The target was tRNA pseudouridine synthase A from Mycoplasma capricolum subsp. capricolum.

Target sequence: MKTGILLTLCYDGSNYHGWINQTNSISTQTVLNKAIKKVIKTSEFKTIGASKTDANVHALDQKVLLIIYFTPILEKFINAINKALPEDIRILNAKFVDPNFNIREVDYKIYNYYINDHKFDIFTNRYEYFWKHSKIDILKLQEIFNLFIGEHEFKLFSGLKENEWDNYQTKRIIDDIKVLRINNKVVIQFKATGFIRYQIRIIIANCLNAYLNYKVNINTLTEMLQGIGKKTPFIIKAKGLVLQEIKFK

Starting minibinder sequence: AEEELARILDEHPLDPDGQPVDGDNAAFVRRIEESGVWRAFGFASAAEFARFLRQAYAWIEYFRRR

In silico complex, binder last:
């Protein structure tokens, strides 16, 4: 008997090399699978994440389709898995779903990026990027990010190698990007159905460098969004990035 | 627009979990709606803007306490 369970998962990504299983590194999915195996005493199950978060990226609302071959008492089952998980990964919610639930039919994903442009804070440094320059003018920064809203060619703003470009949909739509100051932090919110590998972090780094008039400018960014020019080496640290919300169709 | 948002947050402070301290989310959303400030930041509604504010505030304050 095949059973589908949709998990809502949160994690501190600081100690993990991303969501997806990898050889010779510890991923969030590997640790989740180990905890599930410890509880059910078999490897006969499958987990599918809605979003593949990068190394050191955090999540408040990762969604995971779990497929197993028995019907558990759900609350007891989730409590047992959580006891087997390390403290930096937690199942927040679970519900039964059709085993054929399409976790790829996403209405939107929201990611938030957090920047500290105030004084350095050792206790939050794992969860925000410390900006060493003058306080950010969020209206000016918003205007630069506005270039990236809508449909563009994002291959130059991705971690894809040139030999991978033909194998991926690199024209994508970013539905919205918002820049706000909240409680002395700058928050950059991205909304779309999905993103290419490293896309958000590469966009942020290039926009911040354009803001600083360092190595890139608006004209360069505009050309790159047409697929014209070369990738820059700029990518912002992952630690400020949080998978905030996933909503299914 | 930033000054008006700061005034709203002074009038309707949020706790570290991103909830209005007085527990009145409806009043928080109404104050945002009356201000029109969500339009200046390009949001579709006062409710969507309030949700964003609460989520971002919770993240910022939650980890400061760790």
């Amino acid at each position: 008997m095949k059973t589908g369970i949709l998990l809502t998962l949160c994690y501190d990504g600081s100690n993990y090399h991303g969501w997806i299983n990898q050889t010779n590194s510890i991923s969030t999915q590997t640790v989740l699978n180990k905890a599930i195996k410890k509880v059910i005493k078999t490897s006969e199950f499958k987990t599918i994440g809605a979003s593949k978060t990068d190394a050191n990226v955090h999540a408040l609302d990762q969604k995971v389709l779990l497929i197993i071959y028995f019907t558990p008492i759900l609350e007891k089952f989730i409590n047992a898995i959580n006891k087997a998980l390390p403290e930096d990964i937690r199942i927040l919610n679970a519900k039964f779903v059709d085993p054929n639930f399409n976790i790829r039919e996403v209405d939107y994903k929201i990611y938030n990026y957090y920047i500290n442009d105030h004084k350095f804070d050792i206790f939050t440094n794992r969860y925000e990027y410390f900006w060493k320059h003058s306080k950010i003018d969020i209206l000016k920064l918003q205007e630069i990010f506005n270039l990236f809203i809508g449909e563009h060619e994002f291959k130059l703003f991705s971690g894809l190698k040139e030999n991978e470009w033909d194998n991926y949909q690199t024209k994508r739509i970013i539905d919205d990007i918002k820049v706000l100051r909240i409680n002395n932090k700058v928050v950059i919110q991205f909304k779309a159905t999905g993103f290419i590998r490293y896309q958000i972090r590469i966009i942020i780094a290039n926009c911040l460098n354009a803001y600083l008039n360092y190595k890139v400018n608006i004209n360069t960014l505009t050309e790159m969004l047409q697929g014209i020019g070369k990738k820059t080496p700029f990518i912002i640290k992952a630690k400020g990035l949080v998978l905030q919300e996933i909503k299914f169709k | 627009a930033e000054e008006e948002l700061a005034r709203i947050l002074d009038e309707h402070p949020l706790d570290p979990d991103g909830q209005p301290v007085d527990g009145d989310n409806a009043a928080f959303v109404r104050r945002i709606e009356e201000s029109g400030v969500w339009r200046a930041f390009g949001f579709a509604s006062a409710a969507e803007f309030a949700r964003f504010l609460r989520q971002a505030y919770a993240w910022i304050e939650y980890f400061r306490r760790r």

All structures and outcomes described here were computed predictions, not laboratory measurements.

## Variant 1: L53→V and E61→D

Two mutations shortened side chains in the binder's fourth helix. The starting design could not be placed reliably on the target, so neither L53 nor E61 had assignable partners. Predicted binding was essentially unchanged. The variant's placement was also uncertain, and the starting design remained the current lead.

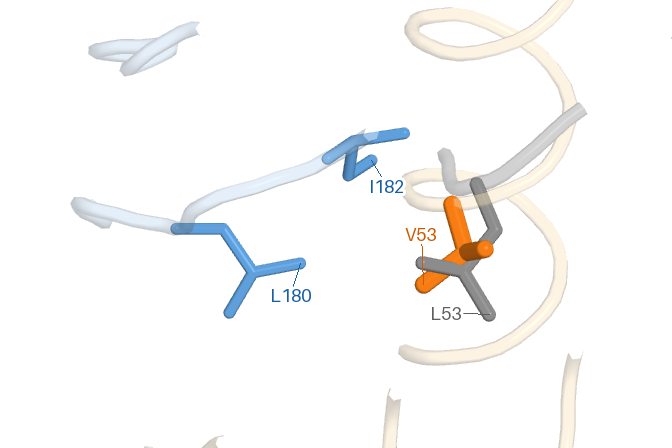
Binder mutation L53→V, with the old side chain in gray, the new one in orange, and target L180 and I182 in blue. The close-ups each come from a single predicted structure, whose polar contacts are dashed; a bond that most other predictions lack is treated as absent in the text.

## Variant 2: A56→M

A long methionine replaced A56, another helix 4 residue with no defined contacts. The calculation disfavored the change. Neither design had a dependable binding geometry, so contacts could not explain the result.

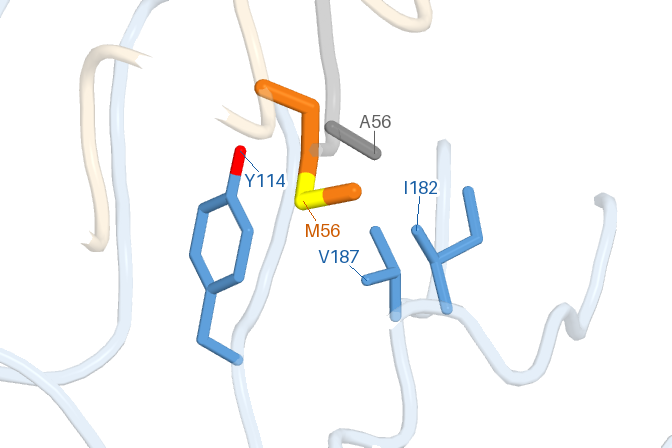
Binder mutation A56→M with target Y114, I182 and V187.

## Variant 3: F63→V

Near the end of helix 4, F63, whose partners were likewise unresolved, became a smaller, branched valine. This variant was predicted to bind far better and became the current lead. The binder now adopted a defined position, with V63 against target loop residues T124 and Y127. A compact hydrophobic group probably fitted this spot more easily than an aromatic ring.

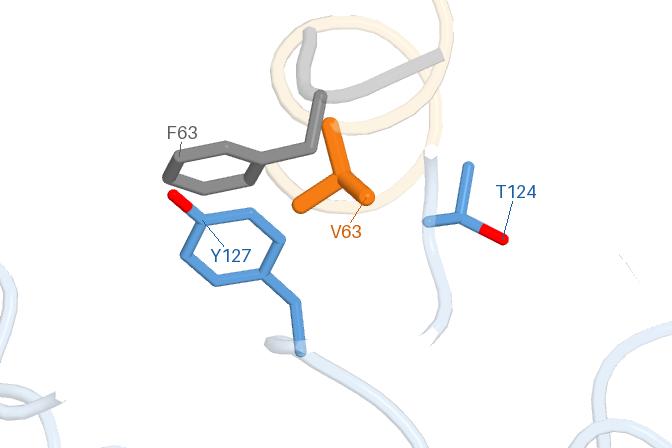
Binder mutation F63→V with target T124 and Y127.

## Variant 4: L53→I

Binder L53, which rested on target strand residues L180 and I182, was exchanged for its isomer. The predicted effect was positive, and I53 was carried forward. It only grazed the same two residues, and binder E2 lost its salt bridge to target R181. The contacts therefore offered no clear reason for the gain.

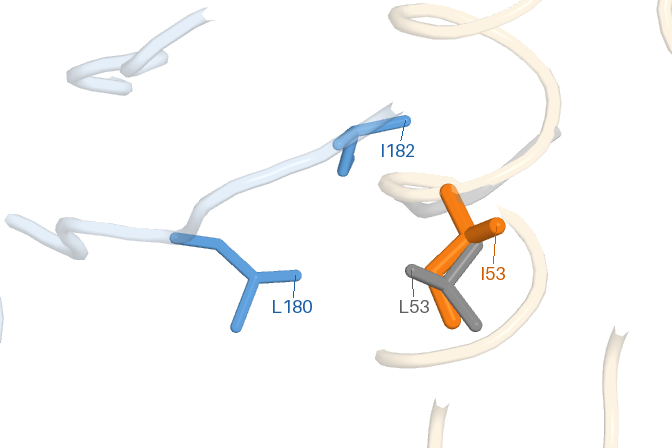
Binder mutation L53→I with target L180 and I182.

## Variant 5: L5→E

In helix 1, a charged glutamate replaced L5, which lay against target L180. The mutation was predicted to impair binding and was dropped. E5 made only glancing contact with target R181 and I182, while binder F43 gained contact with target L180 and binder F52 with target I182. Those additions apparently did not offset trading a nonpolar group for a charge beside a hydrophobic patch.

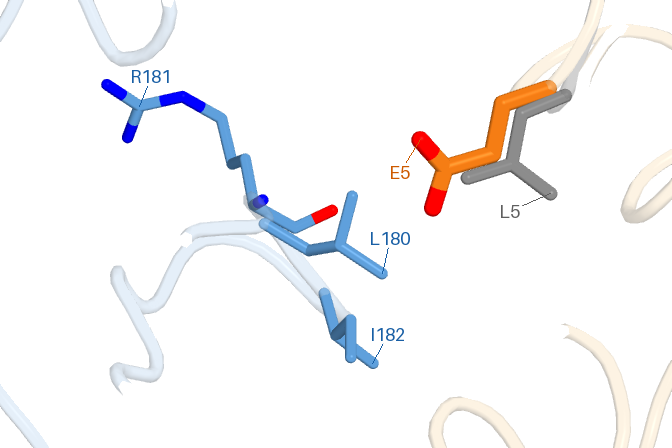
Binder mutation L5→E with target L180, R181 and I182.

## Variant 6: F43→W and F49→M

Two binder phenylalanines changed together: F43, in a loop touching target K178, and F49, in helix 4 against target L180. By the model, the variant was more likely to bind, and it became the current lead.

W43 and M49 kept those respective partners. Binder F41 also gained contact with target I138 and L139, and the salt bridge from binder E2 to target R181 returned. Redistributing bulk may have let neighboring residues settle closer, though neither mutation could be credited alone.

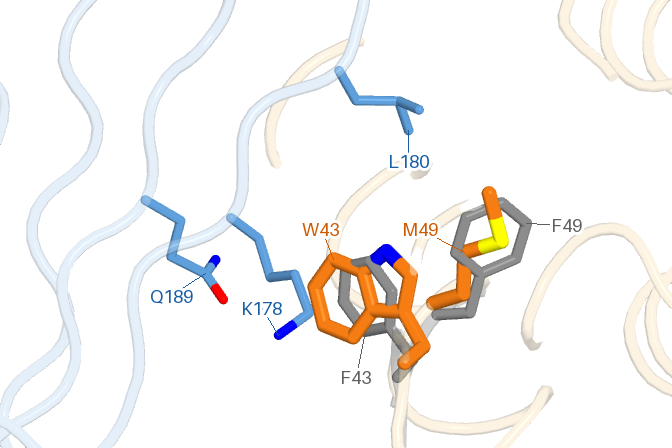
Binder mutations F43→W and F49→M with target K178, L180 and Q189.

## Variant 7: F41→M and F52→Y

Before these mutations, F41 in helix 3 contacted target I138, L139 and L180, while F52 in helix 4 covered target L180, V187 and Q189. The pair was predicted to bind worse than the current lead.

M41 retained only L180, and Y52 lay against target I110 and Q189. Binder M49 lost L180, although binder E48 gained a salt bridge to target K191. Thinner hydrophobic coverage was a plausible cost, but the two mutations' effects could not be separated.

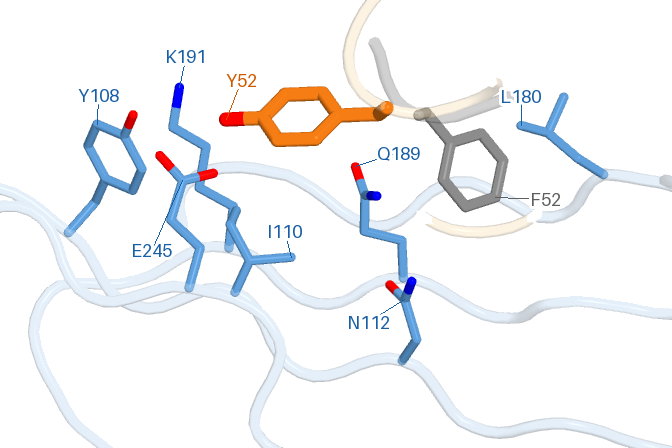
Binder mutation F52→Y with target residues including I110, L180, Q189 and K191.

## Variant 8: F52→D and E61→R

Aspartate replaced the F52 ring over target L180, V187 and Q189, and arginine replaced E61, which hydrogen-bonded to target N183. The calculation strongly disfavored this combination.

D52 hydrogen-bonded to Q189 but left the nonpolar partners, and R61 merely brushed N183. Binder M49 and Q55 lost contact with target L180 and Q244, respectively. Placing a carboxylate near hydrophobic surface may have cost more than was recovered by new salt bridges from binder E48 and R64 to target K191 and D121. The charge reversal at position 61 could also have contributed.

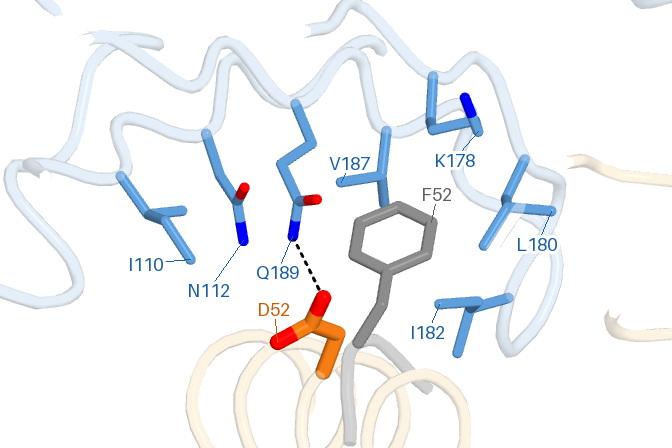
Binder mutation F52→D with target residues including L180, V187 and Q189.

## Variant 9: V63→F

Phenylalanine returned in place of V63, which sat against target T124 and Y127. The predicted effect was strongly negative, so valine stayed. F63 touched only Y127, binder I60 lost target N183, and binder R66 lost both its salt bridge to target D12 and its hydrogen bond to Y127. The ring seemed to disturb the whole end of the helix, consistent with variant 3.

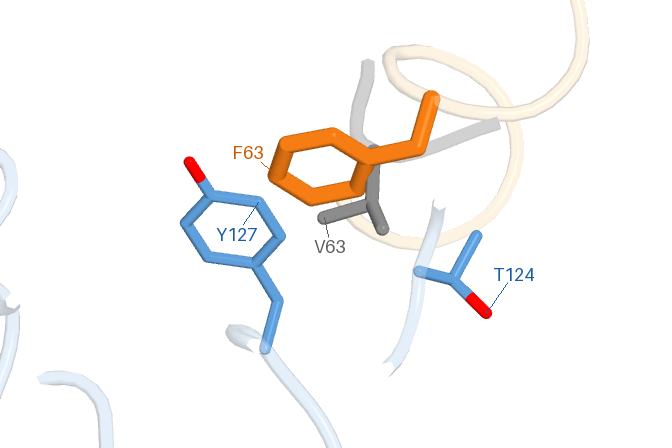
Binder mutation V63→F with target T124 and Y127.

## Variant 10: E2→Y, I60→W and V63→M

Three binder side chains grew. E2 had touched target I138 and paired with R181; I60 had nestled among target Y114, I182, N183 and K185; and V63 had met target T124 and Y127. The variant was far less likely to bind, by the model, and no longer had a reliable position on the target. Crowding along helix 4 was one possible cause, and removal of the E2 charge another.

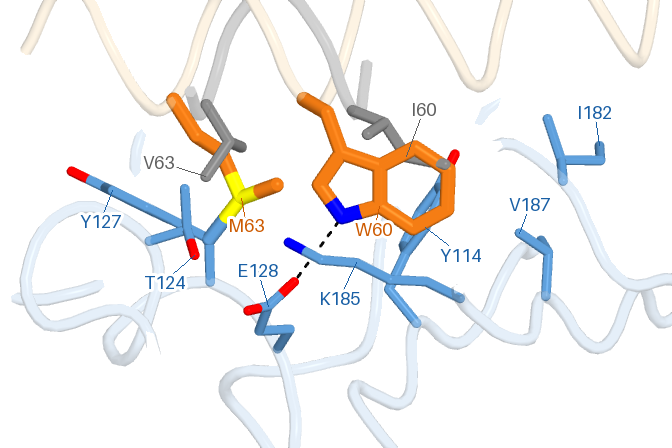
Binder mutations I60→W and V63→M with target residues including Y114, T124, Y127 and I182.

## Variant 11: A56→S

This mutation added a hydroxyl to binder A56, which contacted target I182 and V187. The predicted effect was neutral, and alanine was retained. S56 kept both contacts. Together with the methionine result, this suggested that small size mattered more here than strictly nonpolar character.

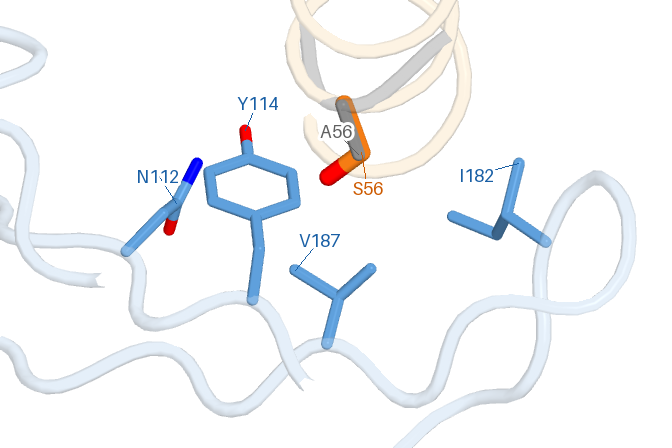
Binder mutation A56→S with target N112, Y114, I182 and V187.

## Variant 12: F41→Y

Binder F41, lying across target I138, L139 and L180, became tyrosine. The calculation showed no clear preference, leaving the current lead in place. Y41 reached the same partners, so the hydroxyl appeared to be accommodated without adding anything useful.

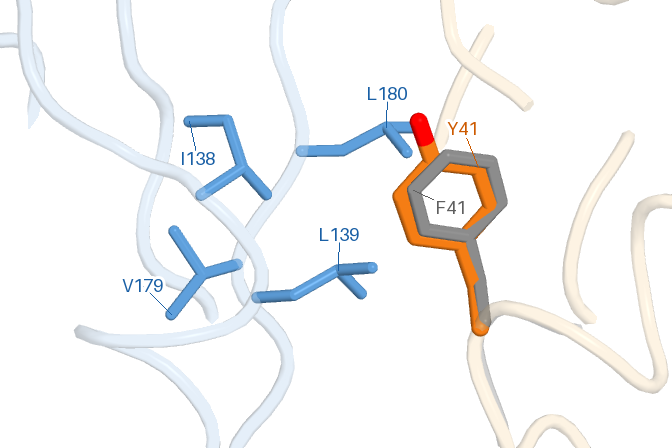
Binder mutation F41→Y with target I138, L139, V179 and L180.

## Variant 13: F52→A

Alanine removed the ring that binder F52 laid over target L180, V187 and Q189. The variant was predicted to bind about as well as the current lead and was not adopted.

A52 only skimmed L180 and Q189. Binder F41 and M49 lost L180 as W43 gained it, and binder I60 lost target N183. The contacts did not readily explain this tolerance. Since the ring was dispensable, variants 7 and 8 probably suffered from their new polar groups or their accompanying mutations.

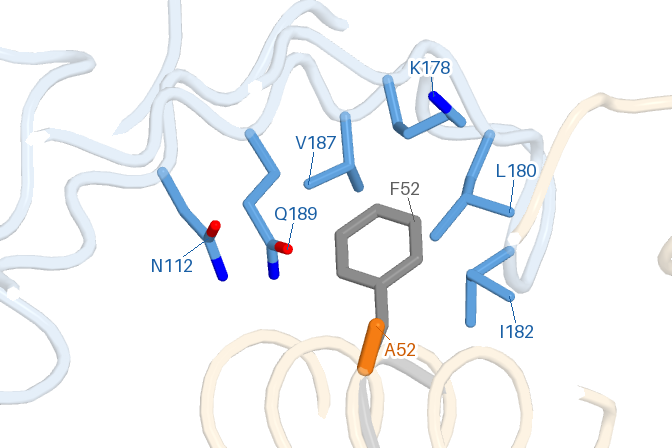
Binder mutation F52→A with target residues including L180, V187 and Q189.

## Variant 14: L5→D and A56→M

Aspartate replaced binder L5 beside target L180, and methionine replaced binder A56 against target I182 and V187. Together they were predicted to impair binding severely. No trustworthy arrangement of the complex emerged. The result echoed variants 5 and 2, suggesting that both an acid at position 5 and bulk at position 56 were liabilities.

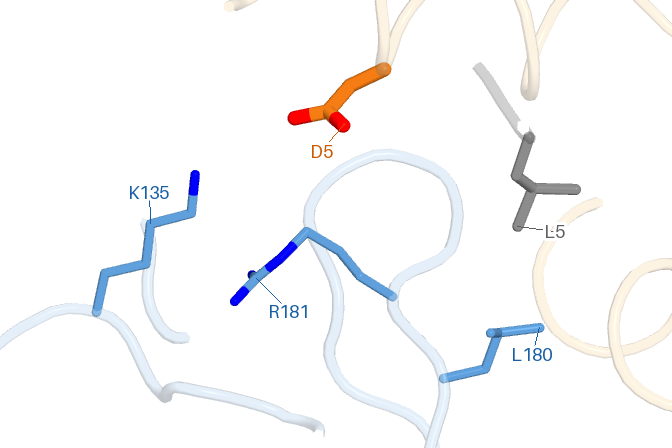
Binder mutation L5→D, overlaid on the current lead's pose, with target K135, L180 and R181.

## Variant 15: G42→L and R66→M

Both mutations fell in binder loops. The G42 backbone had hydrogen-bonded to target K178, while R66 had formed a salt bridge with target D12 and a hydrogen bond with target Y127. The variant was predicted to bind much worse, and its placement became uncertain. Leucine may have strained a turn suited to glycine, and methionine could not reproduce arginine's polar interactions; either might have been responsible.

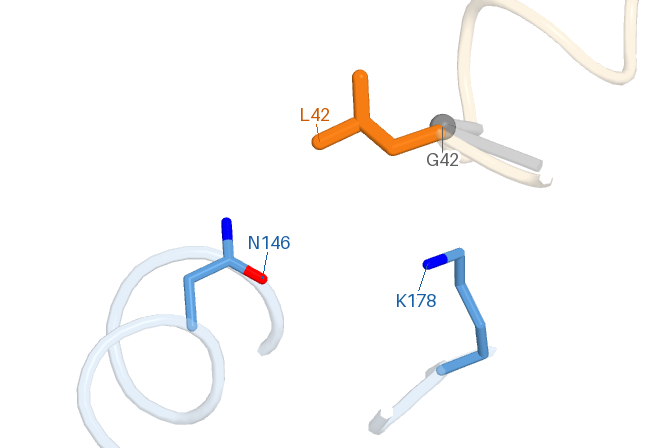
Binder mutation G42→L, overlaid on the current lead's pose, with target N146 and K178.

## Variant 16: F41→Y, A58→R and W59→Y

In the current lead, F41 touched target I138, L139 and L180. In helix 4, A58 had no consistent partner, and W59 spanned target H58, L60, Y114, Y127 and V242. Mutating all three left predicted binding about the same, and none of the changes was kept.

Y41 and binder E2 lost I138, and R58 found no stable partner. Y59 retained Y114 and V242 and hydrogen-bonded to the Y127 backbone, perhaps compensating for its smaller ring.

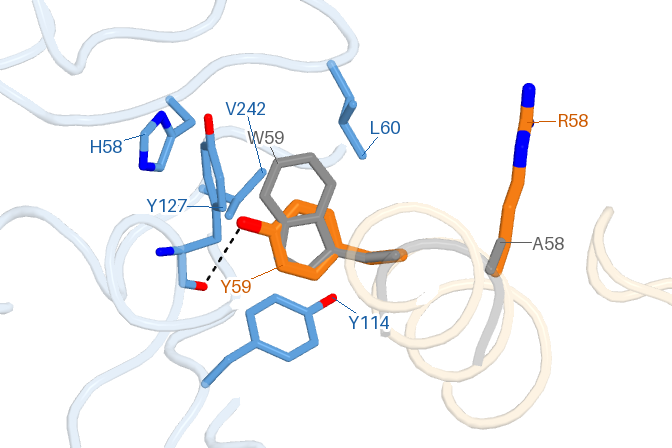
Binder mutations W59→Y and A58→R with target H58, L60, Y114, Y127 and V242.

## Variant 17: N25→V, F41→L and W43→F

Binder N25, in helix 2, had no lasting target contact, whereas F41 met target I138, L139 and L180, and W43 leaned on target K178. The triple mutation was favored by the calculation and became the current lead.

V25 remained unengaged, L41 lightly touched target L139, K178 and L180, and F43 contacted both K178 and L180. Binder E48 paired with target K191, binder F52 reached K178, and binder Q55 hydrogen-bonded to target Q189. Smaller residues at 41 and 43 may have helped seat helix 4, but no mutation was isolated, and V25 could have acted through the fold.

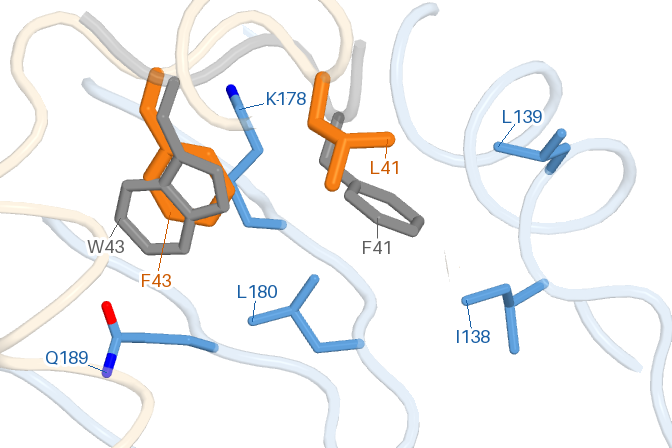
Binder mutations F41→L and W43→F with target I138, L139, K178, L180 and Q189.

## What the predictions favored

Variant 17 ranked best overall, with a confidently modelled interface and far better predicted binding than the start. It carried N25→V, F41→L, F49→M, L53→I and F63→V, with position 43 back at phenylalanine.

Final sequence: AEEELARILDEHPLDPDGQPVDGDVAAFVRRIEESGVWRALGFASAAEMARFIRQAYAWIEYVRRR

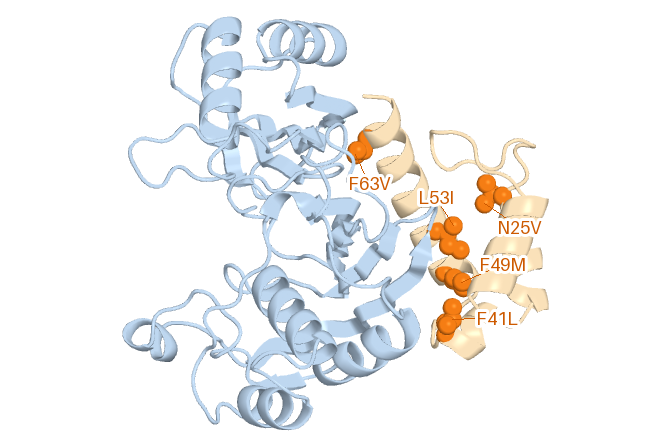
The final complex, with the target in pale blue, the binder in pale orange, and side chains differing from the start as orange spheres.

The predictions favored a binder whose fourth helix laid a hydrophobic face across target L180, I182 and V187, using M49, F52, I53 and a small residue at 56, either alanine or serine. Farther along, an aromatic residue at 59 met target Y114 and V242, and I60 met target Y114 and I182. The clearest preference was for compact valine at 63, against target T124 and Y127. Positions 41 and 43 accepted several hydrophobic shapes, and 52 tolerated alanine.

Polar contacts bordered this face: binder E2 with target R181, the G42 backbone with target K178, E48 with target K191, R51 and Q55 with target E245, E61 with target N183, and R66 with target D12. None was tested alone, and extra salt bridges did not guarantee a predicted gain. The calculations argued against bulk at 56 or 63 and an acid at 5. Less directly, through combined mutations, they cautioned against charge at 52, tryptophan at 60, and replacing G42 and R66.